# Mutating an antibody Fv against a Gilvibacter sigma factor sensor

The target was the sensor of ECF-type sigma factor from Gilvibacter.

Target sequence: MKKFYYILLLSFMLIGFSADAQRQRPNPGEIEAQKTAFITNNLDLTPEQAQKFWPIYNASEKRMESIRRQQREALMKVRLNGGAVSDSEAWDLIENLMSWEQSMLDERKNLVAQLKGVVTPQQILKLKRAEEEFKRRLLQAMQRRRKN

Starting Fv, numbered sequentially along each chain: VH: EVQLQQSGPELVQPGASVKISCKTSGYTFTDYIMHWVKQSHGKSLEWIGGIQPGNDSKSYKQSFKDKATLTVDKSSSTAYMELNSLTSEDSAVYYCATKAFAYWGQGTLVTVSA VL: DILLTQSPAILSVSPGERVSFSCRASQSIGIILHWFQQRINGSPRLLIEYADDLASGIPSRFSGSGSGTDFTLTINSVESEDIADYYCQQVFKWPYTFGSGTKLEIK

The predicted pose of the binder on its target:
Amino acid sequence: MKKFYYILLLSFMLIGFSADAQRQRPNPGEIEAQKTAFITNNLDLTPEQAQKFWPIYNASEKRMESIRRQQREALMKVRLNGGAVSDSEAWDLIENLMSWEQSMLDERKNLVAQLKGVVTPQQILKLKRAEEEFKRRLLQAMQRRRKN
Amino acid sequence: EVQLQQSGPELVQPGASVKISCKTSGYTFTDYIMHWVKQSHGKSLEWIGGIQPGNDSKSYKQSFKDKATLTVDKSSSTAYMELNSLTSEDSAVYYCATKAFAYWGQGTLVTVSA
Amino acid sequence: DILLTQSPAILSVSPGERVSFSCRASQSIGIILHWFQQRINGSPRLLIEYADDLASGIPSRFSGSGSGTDFTLTINSVESEDIADYYCQQVFKWPYTFGSGTKLEIK
């Protein structure tokens, strides 16, 4: 238990630390550490729950990002062609987009199934709202930093 | 409206134990961590630990692991903190707080007499 | 543990003046910092969440700013009811910690 705290704390420290006196924008590791703290607090996770929750959630987010990347790559291809696609190519893309949406839903269902017995159902209900609220706050903070 | 009502002041002798209660109303007790905080003689606040009433999961600051015991009674929406083996260093005001520290009890003064 | 250093220990100002409270974290905590007011014989009162988000029921003369390691609480125009101790708190990682506080006095 104590050693897991040190590992978790060291991860936060390594991800969230910046030596630069004048911060321009956070790196991805710092954003991830803030998200971890925000969601942990807003779901009211104890350290014991968080130690089990975060490996599961992070693995799910990695798989979700792989799906999102495939979707972005397919749409970028069309954009680089100036939007020129045949009817056949367009129908194939529409079907693939729908398949990727289904895959993302399947991954969310898998996440919920893996979280049973780790956290309460009430904590799971808070998750989507906590995710959206973090994105909103992060966007606001980045906008203020750029407008500085 | 959210309310946290703590038990009254305690005057106790060294070596004794005390159990402080925090009775809640106005929100769903099992949905939020109940935190406990110590404040010694006008000094800063020190987090003791927290308990998730929904599954009885607990966490403690290292220095309080052998000093404090957190429990809940879901049927009365009441959280408890027991402090054992009291010394003069345990004399302080103790607070309960919930909903991410947005709501606090009125505090319980514990005085450990010499 | 993350150390929060508040300065100065005491601020003494006249009514209507602007004041700023400083809180510095021993490591980056992003925006995961809260501010509290505690009047004499009172419980802590949440003022600011997540560095700059004003808590419910708090007057607009209070504001917060900062991220990373340096944070500021500002009272735009101090009123007599603002006589209190002010604490910052991090909830970035366990154990949660508070700053040592800054006492606000009115001349």

All structures and effects on binding described here were computed predictions, and none was measured.

## The heavy chain's CDR-H2

The first variant carried heavy Asn55Arg, and its predicted effect was affinity-reducing. Heavy Asn55 had rested against target Thr120. With arginine there, the complex could not be modelled reliably, so there were no new contacts to inspect. A long, charged side chain may have fitted poorly where a small, neutral one had sat. The starting sequence remained the working design, the best so far and the basis for the next variant.

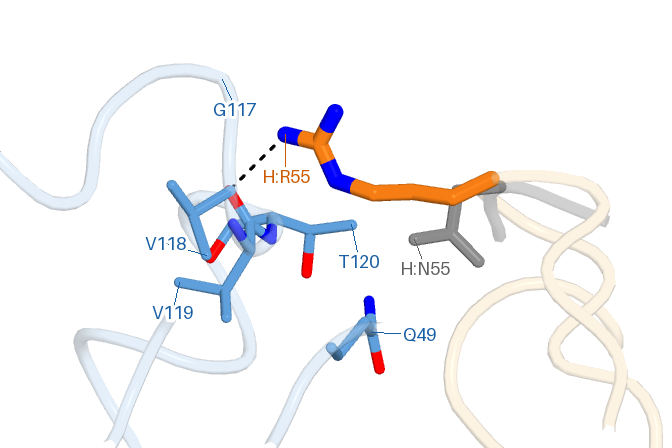
Heavy Asn55Arg, with the old side chain in gray, the new one in orange, and target residues including Gln49, Val119 and Thr120 in blue. In every panel, a dashed line is a polar contact in that particular model; some don't hold up in repeat predictions, and the text doesn't count them.

## Light-chain tyrosines at target Asn41 and Asn42

The computed verdict on light Tyr96Asp was that it was inconsequential. This CDR-L3 tyrosine had formed a hydrogen bond to target Asn41, whereas aspartate made no lasting contact with the target. The bond therefore seemed to contribute little, perhaps because the backbone of light Val91 also engaged target Asn41. The mutation was not kept.

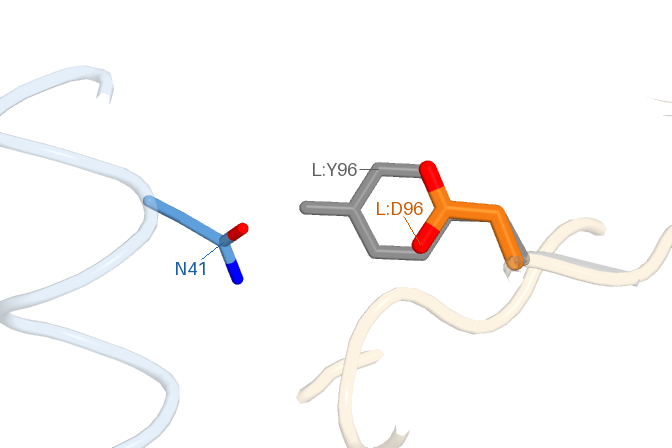
Light Tyr96Asp beside target Asn41.

Light Tyr50Asp was expected to weaken binding. In CDR-L2, light Tyr50 had lain against target Phe38 and Arg137 while hydrogen-bonding to target Asn42. The variant gave no dependable binding arrangement. An acid near an arginine can look attractive on paper, but aspartate probably lacked the reach and broad surface of the ring. The working design retained its tyrosine.

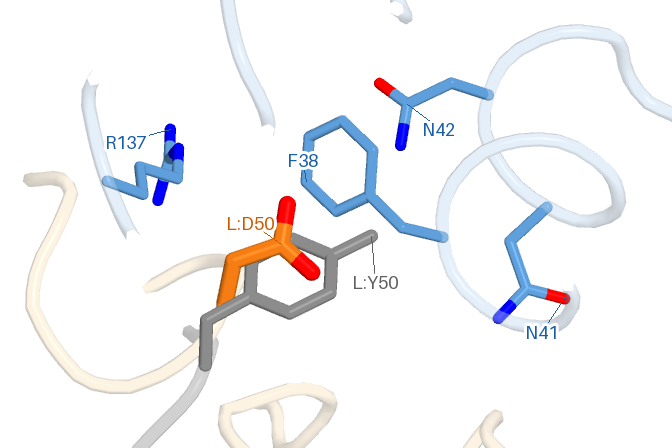
Light Tyr50Asp with target Phe38, Asn41, Asn42 and Arg137.

## CDR-H1 along the target's Asp44 loop

With heavy Ile33Arg applied, predicted binding was reduced. The isoleucine had nestled against target Asp44 and Thr46, with a backbone hydrogen bond to Asp44. The variant's placement on the target was uncertain, so any explanation was tentative. Backbone hydrogen bonds need a close approach, and arginine may have been too long to permit one, despite its complementary charge. The mutation was dropped.

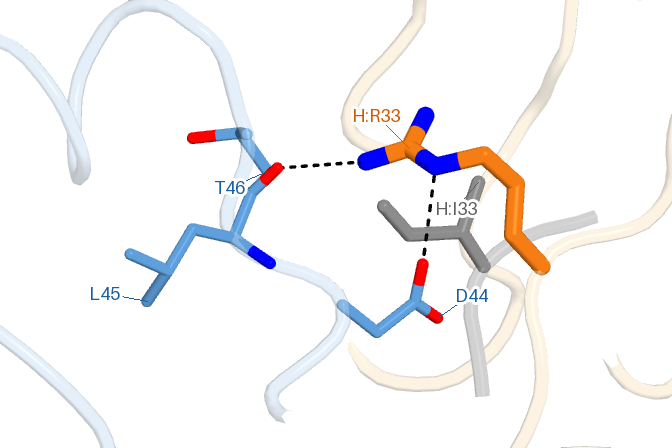
Heavy Ile33Arg with target Asp44, Leu45 and Thr46.

Modelled binding deteriorated after heavy Tyr32Arg. The tyrosine had leaned on target Asp44, and an arginine could in principle have paired with that acid. No trustworthy structure emerged to show whether it did, which left the result unexplained by contacts. The working design was still the starting sequence.

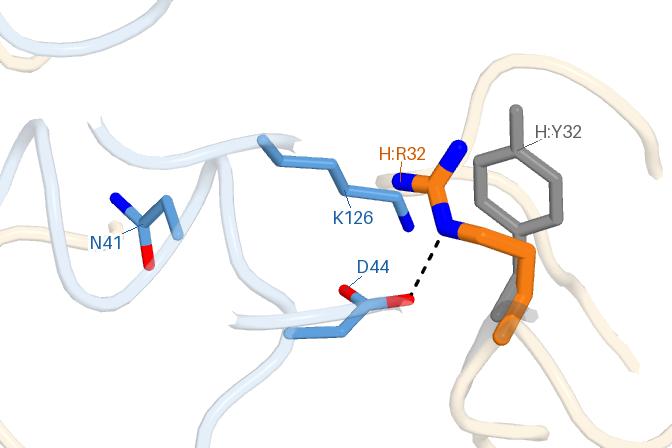
Heavy Tyr32Arg with target Asn41, Asp44 and Lys126.

## CDR-L2 and CDR-L3 on the target's helices

Light Asp52Tyr was predicted to be affinity-enhancing. The CDR-L2 aspartate had formed a salt bridge with target Arg144, and tyrosine replaced this with packing against both Arg144 and Ala141. Elsewhere, light Ile32 gained contact with target Gln34, and light Asp53 gained a salt bridge to target Arg136.

Arginine offers a hydrocarbon stem and a flat head as well as a charge. Covering such surface with a ring may have been worth more than an ion pair, for which water competes. Light Tyr52 entered the working design.

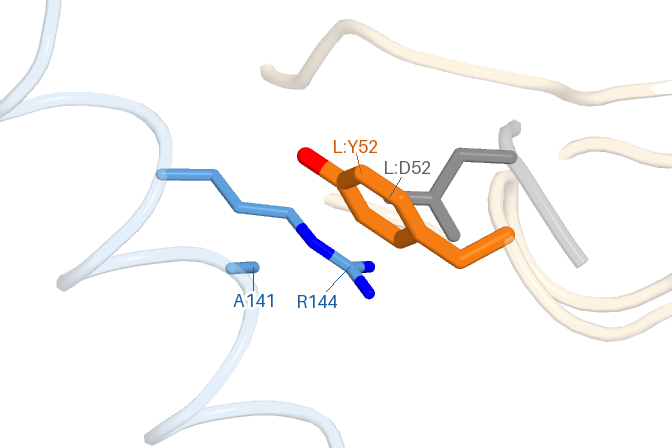
Light Asp52Tyr with target Ala141 and Arg144.

For light Phe92Leu, the prediction was a detrimental change. In the working design, this CDR-L3 phenylalanine had covered target Ala33 and Gln34, but leucine reached only Ala33. Both side chains are hydrophobic, so the ring's greater span across the helix was the likely difference. Phenylalanine stayed.

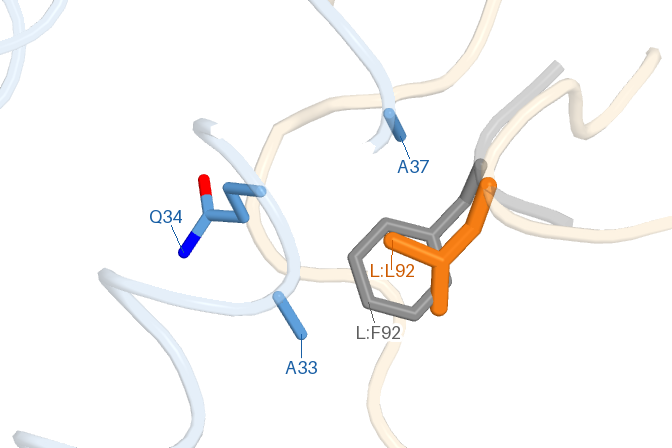
Light Phe92Leu with target Ala33, Gln34 and Ala37.

## CDR-H1 between target Asp44 and Lys126

Heavy Tyr32Arg, now made in the design containing light Tyr52, was expected to weaken binding. This time the contacts could be read. Arginine kept the tyrosine's packing against target Asp44 and added a salt bridge to it, but also brought its positive charge close to target Lys126. Light Ile32 lost its contact with target Gln34 as well. Repulsion from the lysine plausibly outweighed the new pairing, a reminder to check all the neighbours of a new charge. The variant was set aside.

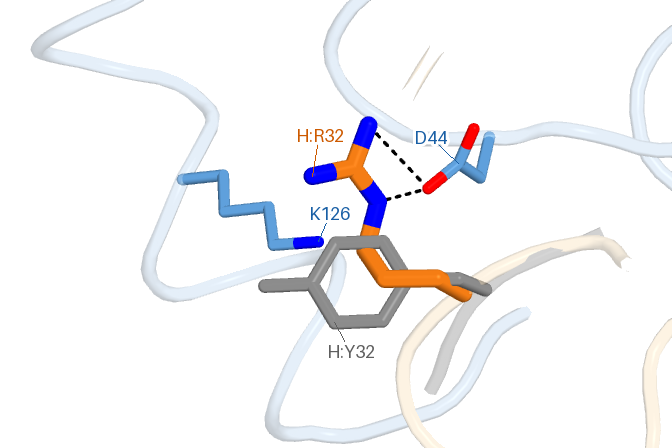
Heavy Tyr32Arg with target Asp44 and Lys126.

## CDR-L1, with contacts from CDR-L2 and CDR-H2

With light Ile31Tyr in place, predicted binding was roughly maintained. The CDR-L1 isoleucine had touched target Arg137 and made a backbone hydrogen bond to target Gln34. Tyrosine lay against both residues but lacked that bond. Contacts also disappeared between heavy Gln52 and target Thr46, light Ile32 and target Gln34, and light Tyr52 and target Ala141. The added packing and these losses may have cancelled out, and the mutation was not adopted.

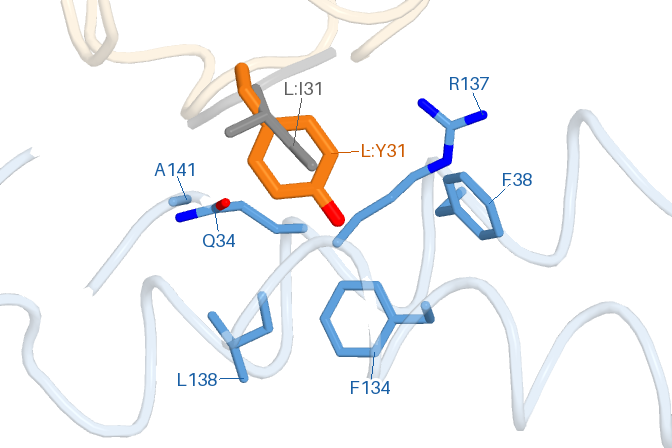
Light Ile31Tyr with target Gln34, Phe38, Phe134, Arg137, Leu138 and Ala141.

After the paired mutations heavy Ser57Thr and light Tyr50Leu, modelled binding deteriorated sharply. Heavy Ser57 in CDR-H2 had sat against target Thr46 and hydrogen-bonded to it and to target Glu48, while light Tyr50 had engaged target Phe38, Asn42 and Arg137. The variant could not be positioned with any certainty. Leucine had no hydroxyl to offer Asn42, and threonine's extra methyl might have crowded the serine's site, but the blame could not be assigned to either. Neither was kept.

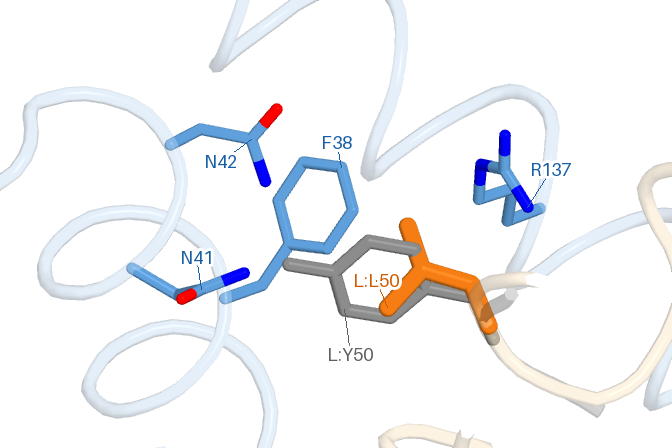
Light Tyr50Leu with target Phe38, Asn41, Asn42 and Arg137.

The predicted effect of light Gly30Ser was strongly affinity-reducing. This CDR-L1 glycine had only grazed target Gln34, and the serine variant yielded no reliable complex. So faint a contact did not explain so large an effect. Glycine can adopt backbone angles and fit spaces that other residues cannot, and the loop may have depended on either property. Glycine was retained.

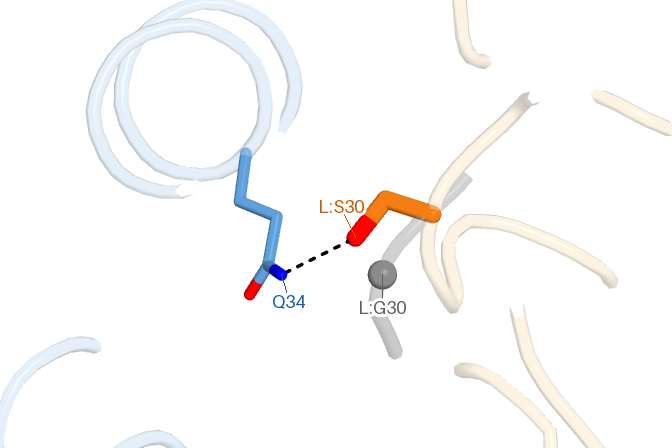
Light Gly30Ser beside target Gln34.

The computed verdict on light Ile31Phe was favorable. Phenylalanine preserved the backbone hydrogen bond to target Gln34 and the contact with target Arg137, and added packing against target Gln34, Phe134, Leu138 and Ala141. It thus reached a hydrophobic patch that isoleucine had missed.

Tyrosine, which differs only by a hydroxyl, had not engaged this patch. A reasonable inference was that the polar tip, through its bulk or the cost of burying it, had kept the ring from settling there. Light Phe31 joined the working design.

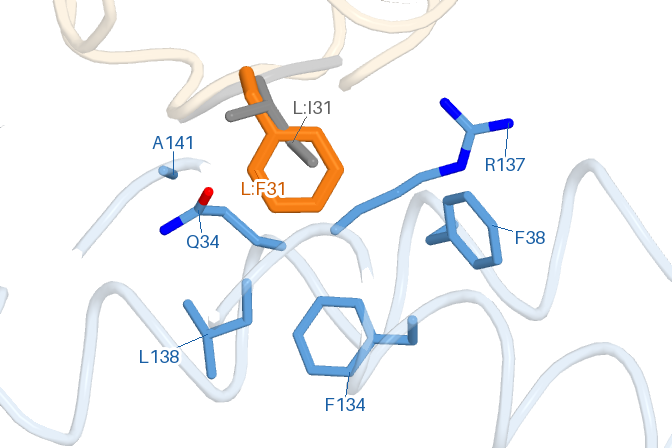
Light Ile31Phe with target Gln34, Phe38, Phe134, Arg137, Leu138 and Ala141.

## Polar contacts at target Arg137 and Asn41

Light Asp53Thr and light Tyr96Phe together were expected to strengthen binding. Light Asp53 had pressed against target Arg137 and formed salt bridges with it and target Arg136, whereas threonine simply hydrogen-bonded to Arg137. Light Phe96 gave up the tyrosine's hydrogen bond to target Asn41 and scarcely met that residue. Meanwhile, heavy Gln52 gained a hydrogen bond to the backbone of target Asp44.

These contacts did not clearly account for the gain. Less polar side chains may have been cheaper to strip of water, but neither mutation was tested alone, so the credit belonged to the pair. Both were carried forward.

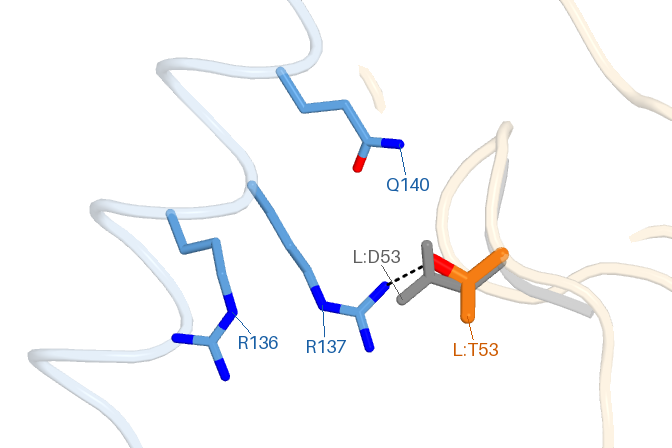
Light Asp53Thr with target Arg136, Arg137 and Gln140.

## CDR-H2 at target Thr46 and Pro47

With heavy Ser59Phe applied, predicted binding was enhanced. Serine had touched only target Pro47, while phenylalanine covered both Pro47 and Thr46. Aromatic faces often sit well against proline rings, and the larger side chain probably buried surface that serine had left exposed. Heavy Phe59 became part of the working design.

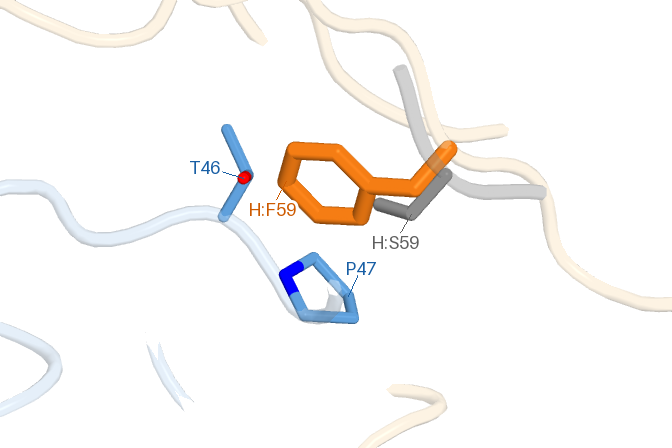
Heavy Ser59Phe with target Thr46 and Pro47.

## The tyrosines of CDR-L2

After light Tyr50Asn and light Tyr52Gly were made together, modelled binding deteriorated. Light Asn50 still touched target Phe38 and Arg137 but lost the hydrogen bond to target Asn42. Light Tyr52 had by then spanned target Gln140, Ala141 and Arg144, and glycine held on to none of them. Light Phe92 gained contact with target Ala37, while heavy Tyr32 lost contact with target Asp44. Removing either ring could have caused the decline, and the pair was discarded.

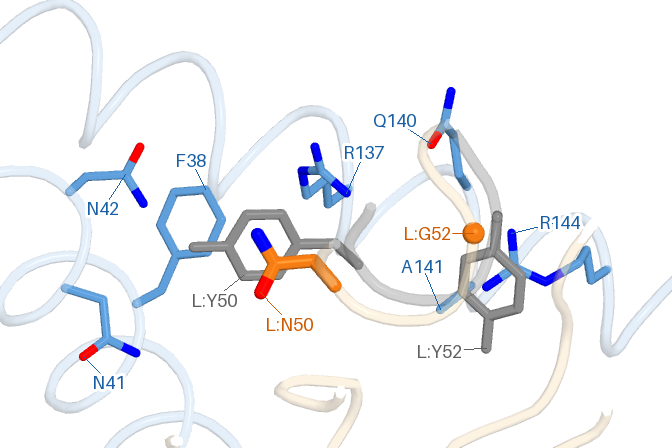
Light Tyr50Asn and light Tyr52Gly with target Phe38, Asn41, Asn42, Arg137, Gln140, Ala141 and Arg144.

Light Tyr50Asn alone was predicted to be affinity-reducing. Of the tyrosine's target partners, asparagine kept Phe38 but lost Asn42 and Arg137. New packing of light Thr53 against target Arg137 and light Phe92 against target Ala37 apparently did not compensate. Heavy Asp31 also parted from target Gln122, and light Tyr52 from target Gln140.

This mutation was therefore enough to lower predicted binding, which left the separate cost of light Tyr52Gly unsettled. Like aspartate, asparagine was probably too small to bridge the tyrosine's partners. The working design was unchanged.

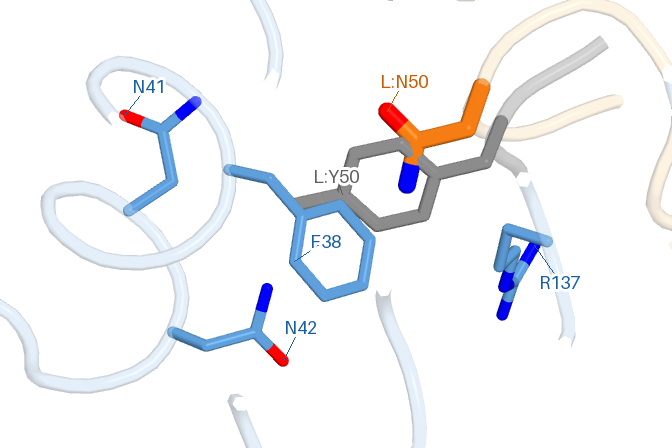
Light Tyr50Asn with target Phe38, Asn41, Asn42 and Arg137.

## The whole interface

The best design combined heavy Ser59Phe with light Ile31Phe, Asp52Tyr, Asp53Thr and Tyr96Phe. It was predicted to bind far better than the starting Fv, and its interface was modelled with confidence.

Final sequence: VH: EVQLQQSGPELVQPGASVKISCKTSGYTFTDYIMHWVKQSHGKSLEWIGGIQPGNDSKFYKQSFKDKATLTVDKSSSTAYMELNSLTSEDSAVYYCATKAFAYWGQGTLVTVSA VL: DILLTQSPAILSVSPGERVSFSCRASQSIGFILHWFQQRINGSPRLLIEYAYTLASGIPSRFSGSGSGTDFTLTINSVESEDIADYYCQQVFKWPFTFGSGTKLEIK

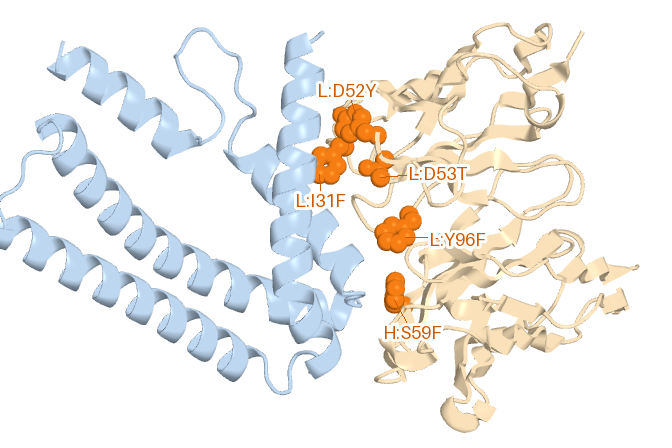
The final complex, with the target in pale blue, the binder in pale orange, and side chains that differ from the start as orange spheres.

The predictions chiefly favored aromatic rings laid against the target's helices. These were phenylalanine at light 31 for target Phe134, Leu138 and Ala141, tyrosine at light 52 for target Ala141 and Arg144, phenylalanine at light 92 for target Ala33 and Gln34, and phenylalanine at heavy 59 for target Pro47. At light 50 they favored tyrosine, which combined packing against target Phe38 and Arg137 with a hydrogen bond to Asn42. Glycine was preferred at light 30, and light Thr53 and Phe96 were favored as a pair.

The modelled interface also rested on heavy Tyr32, Ile33, Gln52 and Ser57 along the target stretch from Asp44 to Glu48. Light Val91 and Trp94 made further contacts, although neither they nor heavy Gln52 were varied.

The predictions argued against arginine at heavy 32, 33 or 55, smaller side chains at light 50 or 92, and even a serine at light 30. They gave little support to choosing residues by opposite charge alone: even on the target's arginine-rich helix, the favored design carried neutral side chains at light 52 and 53, where acids had once formed salt bridges.